Scientist: Let's talk about designing a binder for RimM, the ribosome maturation factor, from Parasphaerochaeta coccoides. The site mixes needs: a greasy patch of leucine, isoleucine and aromatic side chains, exposed strand backbone that wants hydrogen bonds, a tryptophan off to one side, and histidines and glutamates around them. How does one small protein satisfy all of that?

Colleague: By giving each part a different kind of partner. Keep in mind that the structures and the outcomes here are all computed, and nothing has been measured in a lab. These are the two chains.

Target sequence: MDVDRHMFATGMIKTPHGIRGEVKVVLFGDAPEWFKKLKNVELRSPDGKAIRTCKVETCRMTSRMLIVKFQEFDTPETARSVSGWEVWIPREKAAPLEKGEYYLSDLMGCNLTVDGQAVAHVVGFVDTVHPILLEVVASVDGRTYYVPFSAHFTGDVDVTGKTIVLTAPWVLA

Starting binder: SLPEEVREAARKLLKENPNAEVIAVMVKDEEDGKPIYYILLKDKDKDTVSLYVYTGGTLEEIELDDSFRFR

Backbone model:
């Protein structure tokens, strides 16, 4: 594992498939074609304490899930041992995003800007509602505010530059 | 402070939406000195966030763009 790389979870291992060590994997995103291009991945236990690097041997899409064979697993018993584990990859190996699509990890820590000046930064999200809410800390008072991620409040996002334009600065008042 | 008429409108809105929570009450100052009051409401039953603006006796909903997707 490269200590300097950002890693994120792209899917979860469900149950064994078949008798040769395949597993069913549910992707957190919708990019099965990009998963097929992965070679080395990390499998991480649910508590995050166990990490195992595994190599993707084969991968195919069914109507609902990916069926993945890792080189390290040859039996349903060994495949079952990682049920519930997550598949983690380096950020640079992530599937390309479509227009209007974001990784939440890319938004974390972004500065909200007004006229190019940072006025708050993202510390979290409420992602169980639509539109999602950015949880931000304002520079002027250190208080937490909720900013809907919607054109009424936010503008351009620069993922590389870690900025989000805040079009409604009055939300931090 | 928040005018009582806005507070009353917010109380009525919450009575009509018992599983809703006020996330924020916001004031936008306009150049003519007449503030505009907004209420951000989270509805736990519908998994939605709604924005309301006070328009002289009632709160009216402003539709928020929800076209973004997240991974």
């Amino acid at each position: 594992m490269d200590v300097d790389r950002h890693m994120f979870a792209t899917g979860m291992i469900k149950t064994p498939h078949g008798i040769r060590g395949e597993v069913k994997v549910v992707l957190f995103g919708d990019a099965p074609e990009w998963f097929k291009k992965l070679k080395n991945v990390e499998l991480r236990s649910p508590d995050g304490k166990a990490i195992r690097t595994c190599k993707v041997e084969t991968c195919r899409m069914t109507s609902r899930m990916l069926i993945v064979k890792f080189q390290e697993f040859d039996t349903p018993e060994t495949a079952r041992s990682v049920s519930g584990w997550e598949v983690w990859i380096p950020r640079e190996k992530a599937a390309p995003l479509e227009k209007g699509e974001y990784y939440l990890s890319d938004l974390m820590g972004c500065n909200l800007t007004v006229d190019g000046q940072a006025v708050a930064h993202v510390v979290g999200f409420v992602d169980t509602v639509h539109p999602i809410l950015l949880e931000v800390v304002a520079s002027v008072d250190g208080r937490t505010y909720y900013v809907p991620f919607s054109a009424h409040f936010t503008g351009d996002v620069d993922v590389t530059g870690k900025t989000i334009v805040l079009t409604a600065p009055w939300v931090l008042a | 402070s928040l005018p009582e008429e806005v507070r009353e409108a917010a109380r009525k809105l919450l009575k009509e939406n018992p599983n809703a929570e006020v996330i924020a009450v916001m004031v936008k100052d306009e150049e003519d000195g007449k503030p505009i009051y907004y209420i951000l409401l989270k509805d736990k039953d519908k998994d939605t966030v709604s924005l309301y603006v006070y328009t002289g006796g009632t709160l009216e909903e402003i539709e928020l763009d929800d076209s973004f997707r997240f991974r």

Colleague: In the starting model, the binder's last strand does much of the work. Arg69 and Arg71 pair through their backbones with target residues Gly100, Tyr102 and Leu104, and Phe70 between them sits on Tyr102, Leu104, Leu107, Ile132 and Phe149. Strands 1 to 3 cover Val129, Leu133, Tyr146, Pro148, Phe153 and Trp170, and a loop from Ile62 to Phe68 runs past His130, Pro131 and His152.

Scientist: Start at that last strand and the loop before it. What does D66E + F70L + R71L do? It lengthens an acid, trims an aromatic and removes a positive charge.

Colleague: Computed binding goes down, so the incumbent stays. Arg71 had a salt bridge to target Glu101 and lay against Glu101 and Tyr103; Leu71 keeps the backbone pairing and Tyr103 but has no charge to offer. Leu70 loses Leu107, and Glu66 has only slight contact with His130 and Pro131. The lost charge pair is a likely contributor, though Arg69 picks up a salt bridge to Glu101 and the three swaps can't be separated.

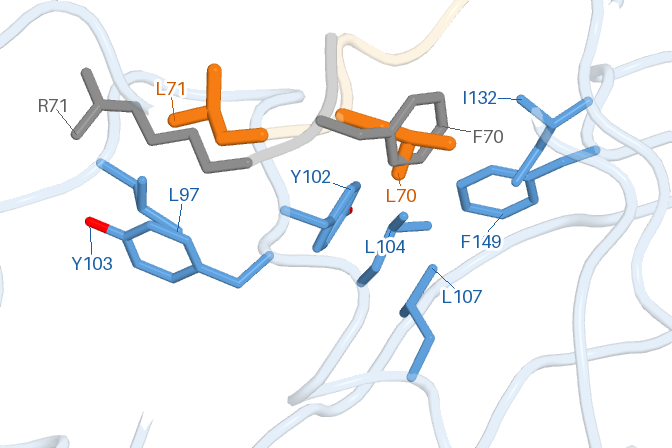
Close-up of R71L and F70L, with the old side chains in gray, the new ones in orange and target residues including Tyr102, Tyr103, Leu104 and Phe149 in blue. The close-ups each come from a single predicted structure, whose polar contacts are dashed; the text goes by what most predictions agree on, which may be fewer bonds.

Scientist: And L51F + D66L + R71L? That enlarges a strand 3 leucine, and turns both an acid and a base into leucine.

Colleague: It is predicted to destabilize the complex strongly. The incumbent holds its place. Leu51 had covered target His152 and Phe153, Asp66 had rested on His130, and Arg71 had its salt bridge to Glu101. The variant has no confidently modelled interface, so there are no new contacts to compare. Replacing two charged side chains with greasy ones may cost something here, but no single swap can be blamed.

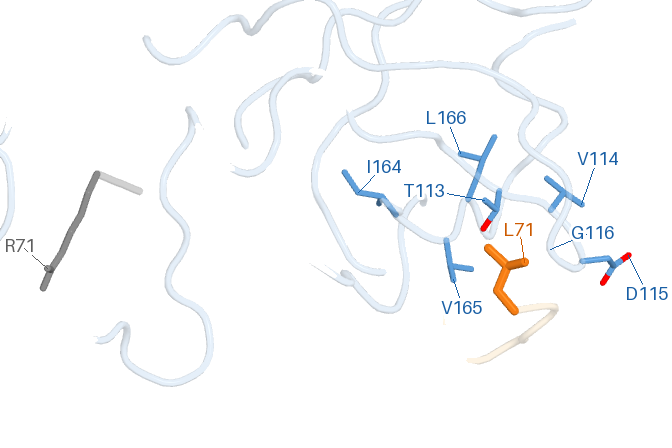
Close-up of R71L, with the variant laid onto the earlier design's pose and target residues including Val114, Asp115 and Ile164 drawn.

Scientist: Now strand 1 and the last strand together: I23L + M26G + F70V. Two of those make the side chain smaller.

Colleague: This variant is predicted to be beneficial, and it becomes the incumbent. Leu23 now meets target Leu133 instead of Tyr146. Gly26 gives up Met26's packing on Trp170 and Val171, while Val70 keeps Leu104, Ile132 and Phe149 but drops Tyr102 and Leu107. Nearby, Ala24 reaches Val171, Leu40 reaches Phe153 and Leu51 reaches Trp170. Perhaps the smaller side chains let those neighbours settle closer, but the three swaps arrive together and none earns the credit alone.

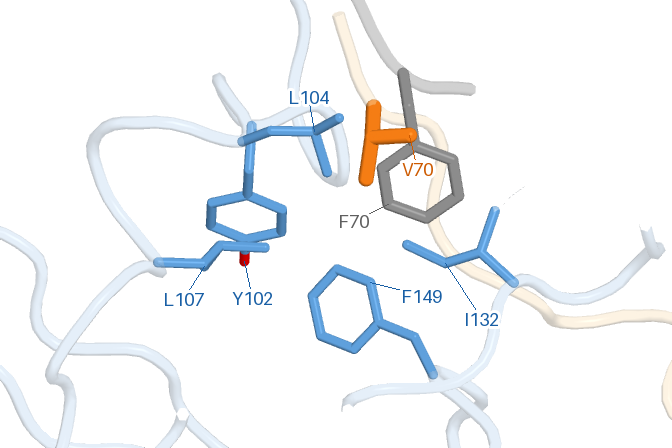
Close-up of F70V, with target residues Tyr102, Leu104, Leu107, Ile132 and Phe149 drawn.

Scientist: With that as the base, what about K28E, a charge reversal on strand 1?

Colleague: Predicted to be neutral, so the incumbent is kept. Lys28 has no steady target contact at this stage, whereas Glu28 lies against Trp170. Against that, the loop loses backbone hydrogen bonds from Asp66 to Ala151 and from Phe68 to Phe149, plus Ser67's hydrogen bond to His130. The gain and the losses may roughly cancel.

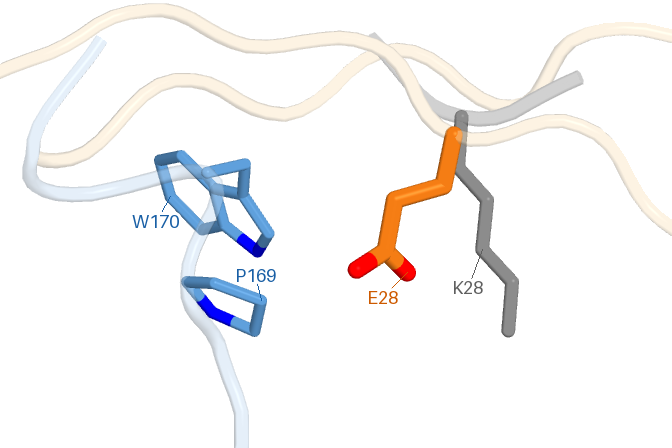
Close-up of K28E, with target residues Pro169 and Trp170 drawn.

Scientist: Then F68K, which puts a charged, flexible chain where the loop has an aromatic ring.

Colleague: The score barely separates the two, and the incumbent remains. Phe68 covers target Gly100, Tyr102, Phe149, Ser150 and Ala151. Lys68 keeps only Phe149 from that list, but its side chain hydrogen-bonds to Thr154 and to the backbone of Thr154 and Gly155. It seems that polar contacts can stand in for lost greasy ones at this spot.

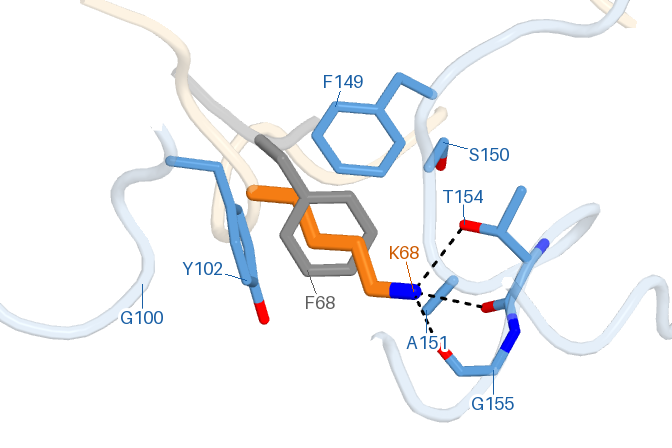
Close-up of F68K, with target residues including Tyr102, Phe149, Ser150, Thr154 and Gly155 drawn.

Scientist: How about L40Q + L51A + E63D? That makes one strand leucine polar, shrinks another and shortens a loop acid.

Colleague: It is far inferior by the score, and the predicted interface is no longer confident. The incumbent stands. Leu40 had sat on target Pro148 and Phe153, and Leu51 on Phe153 and Trp170, while Glu63 had only grazed His152. A polar chain and a tiny one are poor partners for such a greasy surface, which probably matters, though the variant doesn't say which swap does the harm.

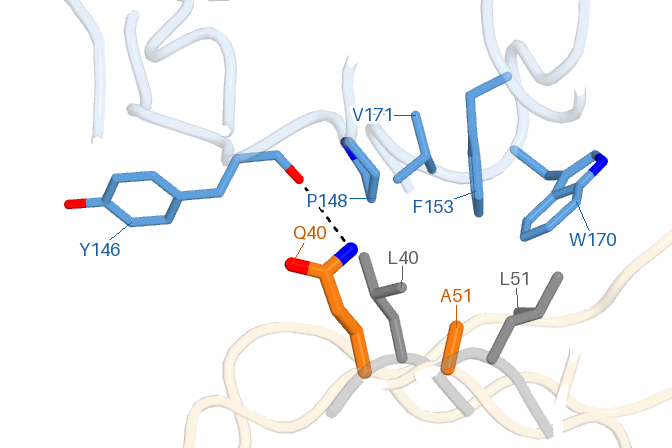
Close-up of L40Q and L51A, with target residues including Pro148, Phe153 and Trp170 drawn.

Scientist: Back to the loop and the last strand: I62L + D66L + R71L.

Colleague: Predicted to be deleterious, so nothing carries forward. Leu71 keeps its backbone pairing with target Tyr102 and Leu104, but loses the salt bridge to Glu101 and the side-chain hydrogen bond to the backbone of Ala95. Leu66 trades Asp66's hydrogen bonds to Ala151 and His152 for packing on Pro131, and Leu62 has less hold on His152 than Ile62 had. Losing charge opposite Glu101 is again a plausible cost, but R71L still comes with company.

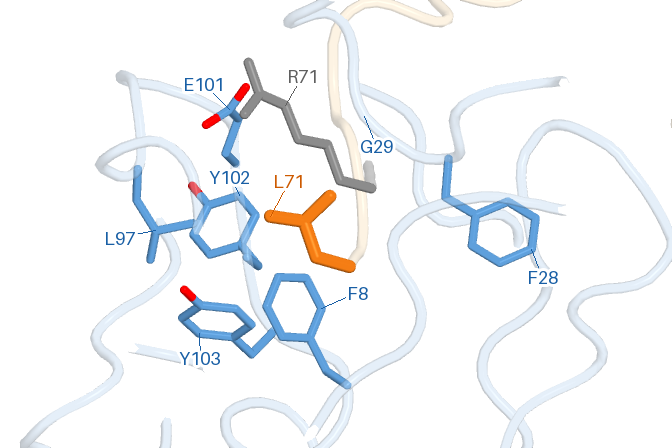
Close-up of R71L, with target residues including Leu97, Glu101, Tyr102 and Tyr103 drawn.

Scientist: Here is a subtle one: L40I alone. Same atoms, branched differently.

Colleague: Computed binding goes down, and Leu40 is retained. Ile40 still touches target Pro148 and Phe153 and even adds Trp170. Around it, though, Ala24 loses Val171, Leu51 loses Trp170, and Asp66 loses its backbone bond to Ala151. Size and greasiness are unchanged, so the side chain's shape may be what disturbs the neighbours.

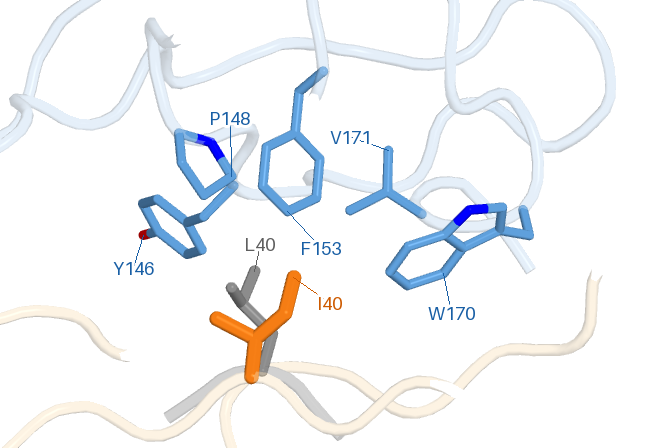
Close-up of L40I, with target residues including Tyr146, Pro148, Phe153 and Trp170 drawn.

Scientist: And L40G, which removes that side chain altogether?

Colleague: The swap is predicted to destabilize the complex by a large margin, and the incumbent stays put. Leu40's packing on target Pro148 and Phe153 has no replacement, and the model finds no interface it can trust. Because this is a single swap, the result belongs to position 40. The simplest inference is that the site needs greasy bulk there.

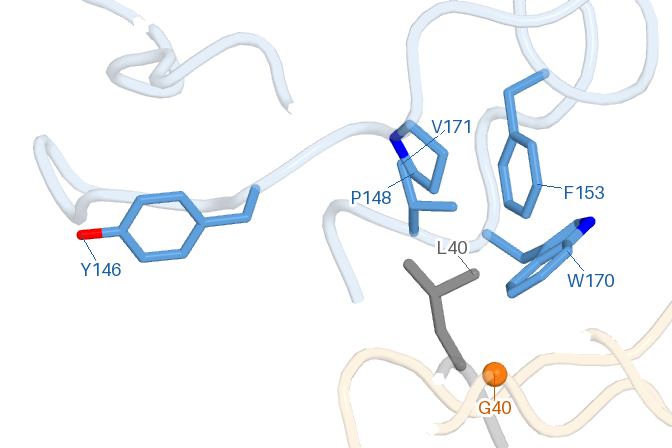
Close-up of L40G, with target residues including Tyr146, Pro148, Phe153 and Trp170 drawn.

Scientist: What happens along the loop with I62N + L64T + F68H, three greasy residues made more polar?

Colleague: A large predicted loss, leaving the incumbent in place. Leu64 had packed on target Pro131, His152 and Phe153, and Thr64 merely brushes Ser150. Asn62 hardly meets His152. His68 fares better, keeping Tyr102, Phe149 and Ser150 and gaining a hydrogen bond to Thr154. The lost greasy contact at 62 and 64 looks the likelier problem, but the swaps aren't tested apart.

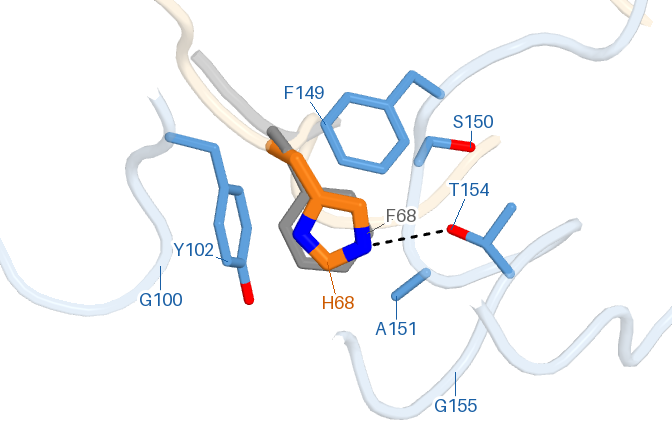
Close-up of F68H, with target residues including Tyr102, Phe149, Ser150 and Thr154 drawn.

Scientist: Next, R69K on the last strand. It is still a positive charge, with a different head group.

Colleague: No real change in computed binding, so the incumbent is kept. Lys69 reproduces what Arg69 does: the salt bridge to target Glu98, the backbone pairing with Gly100 and Tyr102, and the packing on Glu101. Positive charge seems to be what counts here, more than the exact group carrying it.

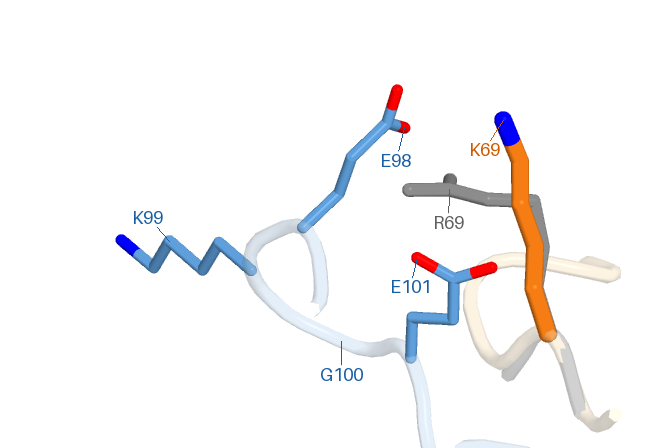
Close-up of R69K, with target residues Glu98, Lys99, Gly100 and Glu101 drawn.

Scientist: Then L40G + S67N + R69Y, with the last one swapping charge for an aromatic ring?

Colleague: It is far inferior by the score, and the incumbent is unchanged. There is no confident interface to read. Before the swaps, Ser67 hydrogen-bonds to target His130 and Arg69 bridges to Glu98. L40G on its own already brings a large predicted loss, so this variant teaches little about Asn67 or Tyr69.

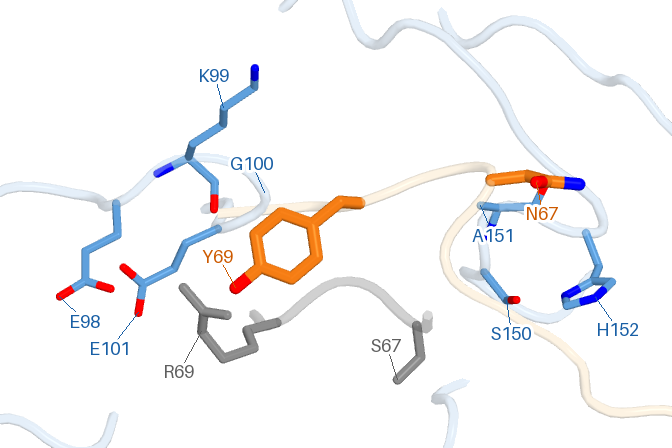
Close-up of R69Y and S67N, with the variant laid onto the earlier design's pose and target residues including Glu98, Glu101 and His152 drawn.

Scientist: Try smaller trims in the loop: E63G + L64V + S67A.

Colleague: Predicted to be strongly deleterious, and not adopted. Leu64 fills space against target Pro131, His152 and Phe153, and Ser67 touches Pro131 and hydrogen-bonds to His130; Glu63 does little. With no trustworthy pose for the variant, the cause stays open. Valine's smaller size at 64 may contribute, as may the other two swaps.

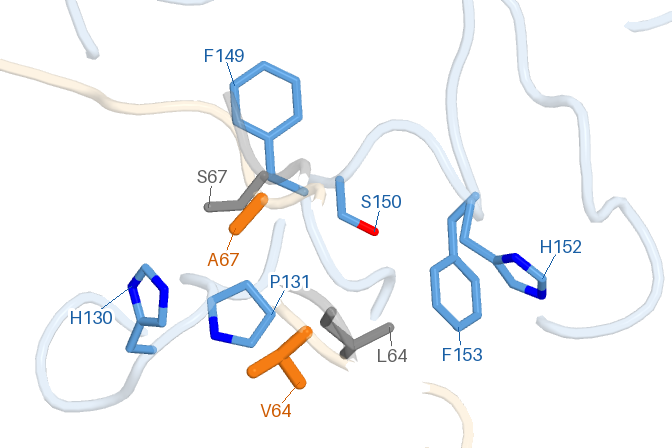
Close-up of L64V and S67A, with target residues including His130, Pro131, His152 and Phe153 drawn.

Scientist: On strand 2, what does Y38G do? It deletes a whole aromatic side chain.

Colleague: It is predicted to stabilize the complex, and the variant becomes the incumbent. That is surprising, because Tyr38 packs on target Trp170 and Gly38 scarcely reaches it. Lys28 now covers Trp170, and Asp65 gains a backbone hydrogen bond to Ser150, while Asp66 and Ser67 lose their bonds to Ala151 and His130. Those exchanges don't clearly explain the gain. As a single swap, though, it does show that the tyrosine isn't needed in the model.

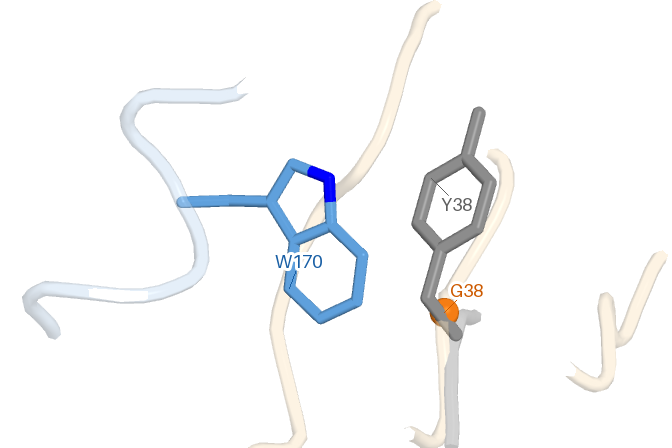
Close-up of Y38G, with target residue Trp170 drawn.

Scientist: From there, D47G + T48K + F68Y: an acid removed, a base added, and a hydroxyl put on the loop's aromatic ring.

Colleague: Superior by the score, so these predicted gains carry forward as the new incumbent. Tyr68 keeps target Phe149 and Ser150, adds Ala151, and its side chain hydrogen-bonds to the backbone of Thr154. Gly47 keeps the backbone pairing with His130, which never depended on the aspartate side chain. Lys48 stays at the margin, as Thr48 did. Tyr68's added polar contact is the most visible change, but the credit has to be shared.

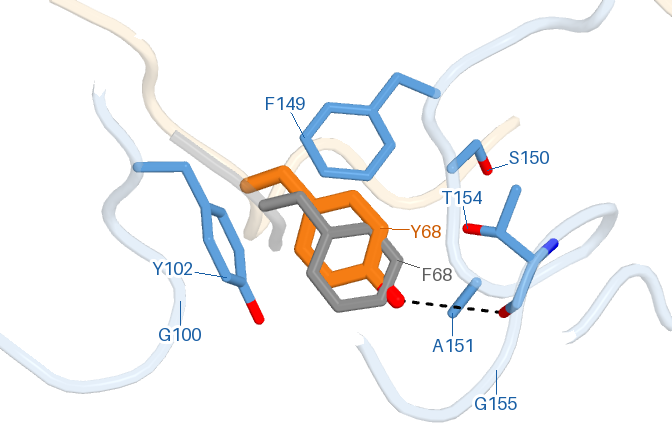
Close-up of F68Y, with target residues including Phe149, Ser150, Ala151 and Thr154 drawn.

Scientist: And K28E + K42L + D45K on top of that?

Colleague: Computed binding holds level, so the incumbent stays. Glu28 keeps target Trp170 and adds packing and a hydrogen bond to His152. Leu42 makes the same contacts with Val129 and Leu133 as Lys42, and position 45 touches nothing steadily either way. Meanwhile Tyr68 loses Ala151 and its bond to Thr154, which may offset the gain at His152.

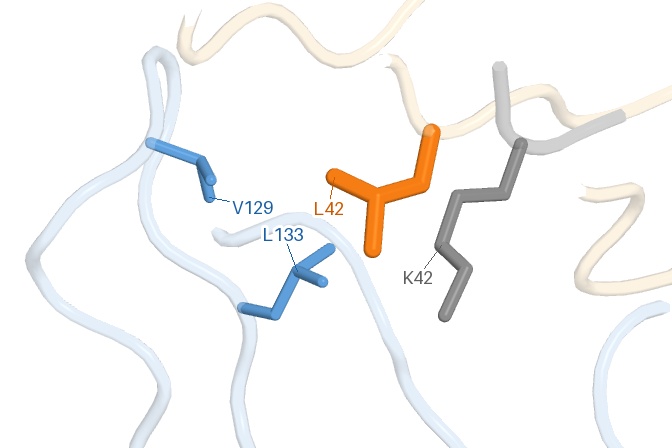
Close-up of K42L, with target residues Val129 and Leu133 drawn.

Scientist: What if K28E is made alone on this incumbent?

Colleague: Again predicted to be neutral, and the incumbent is kept. Glu28 makes the same new contacts with target His152, Leu51 also reaches His152, and Tyr68 again loses Ala151 and Thr154. So that trade appears without the swaps at 42 and 45, and neither charge at 28 has a clear advantage.

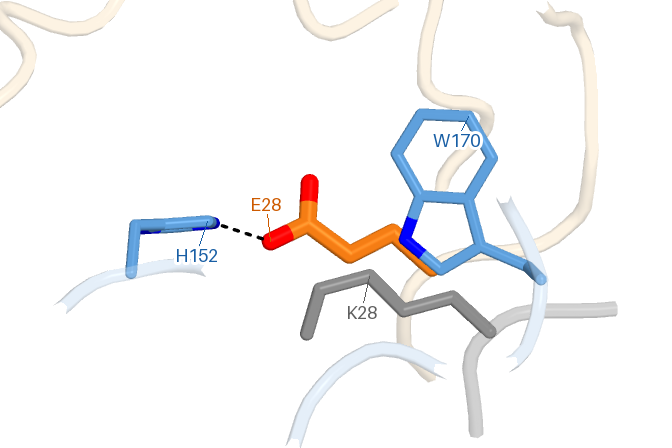
Close-up of K28E, with target residues His152 and Trp170 drawn.

Scientist: So which design ends up on top, and how does it differ from the start?

Colleague: The incumbent from D47G + T48K + F68Y, which also carries I23L + M26G + F70V and Y38G. It is predicted to bind far better than the starting design, with a confidently modelled interface.

Final binder: SLPEEVREAARKLLKENPNAEVLAVGVKDEEDGKPIYGILLKDKDKGKVSLYVYTGGTLEEIELDDSYRVR

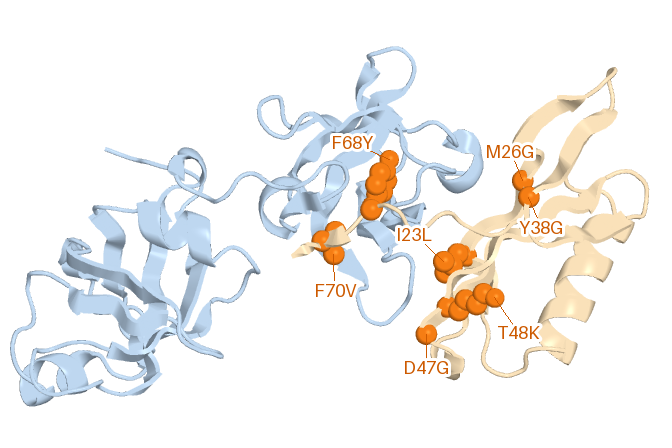
The whole final complex, with the target in pale blue, the binder in pale orange and the side chains that differ from the start shown as orange spheres.

Scientist: What does this target want from a binder, then?

Colleague: The predictions favor leucine at 40 above all. Isoleucine is worse and glycine far worse, each as a single swap, and glutamine appears only in a failing combination. That residue faces target Pro148 and Phe153. Leucines at 51 and 64 and isoleucine at 62 look worth keeping for the greasy surface around Phe153, Trp170 and His152, though their replacements were always tested in groups.

Scientist: And the last strand?

Colleague: Let its backbone pair with Gly100, Tyr102 and Leu104. Keep a positive charge at 69, where arginine and lysine score alike near Glu98 and Glu101. Arginine at 71 suits Glu101; every variant with leucine there does worse, but never as a lone swap. Between them, a modest greasy residue such as valine is enough at 70 in the best design.

Scientist: Where is there freedom?

Colleague: Position 68 accepts phenylalanine or lysine about equally, and tyrosine belongs to a winning combination, so reach across Phe149 and polar contact near Thr154 both seem useful. Position 28 tolerates either charge. Glycine at 38 is favored outright, and glycines at 26 and 47 come with improved combinations, so more bulk isn't automatically better. What to avoid is hollowing out or adding polarity to the greasy core at 40, and, with less certainty, doing the same at 51, 62 and 64 or giving up the positive charge facing Glu101.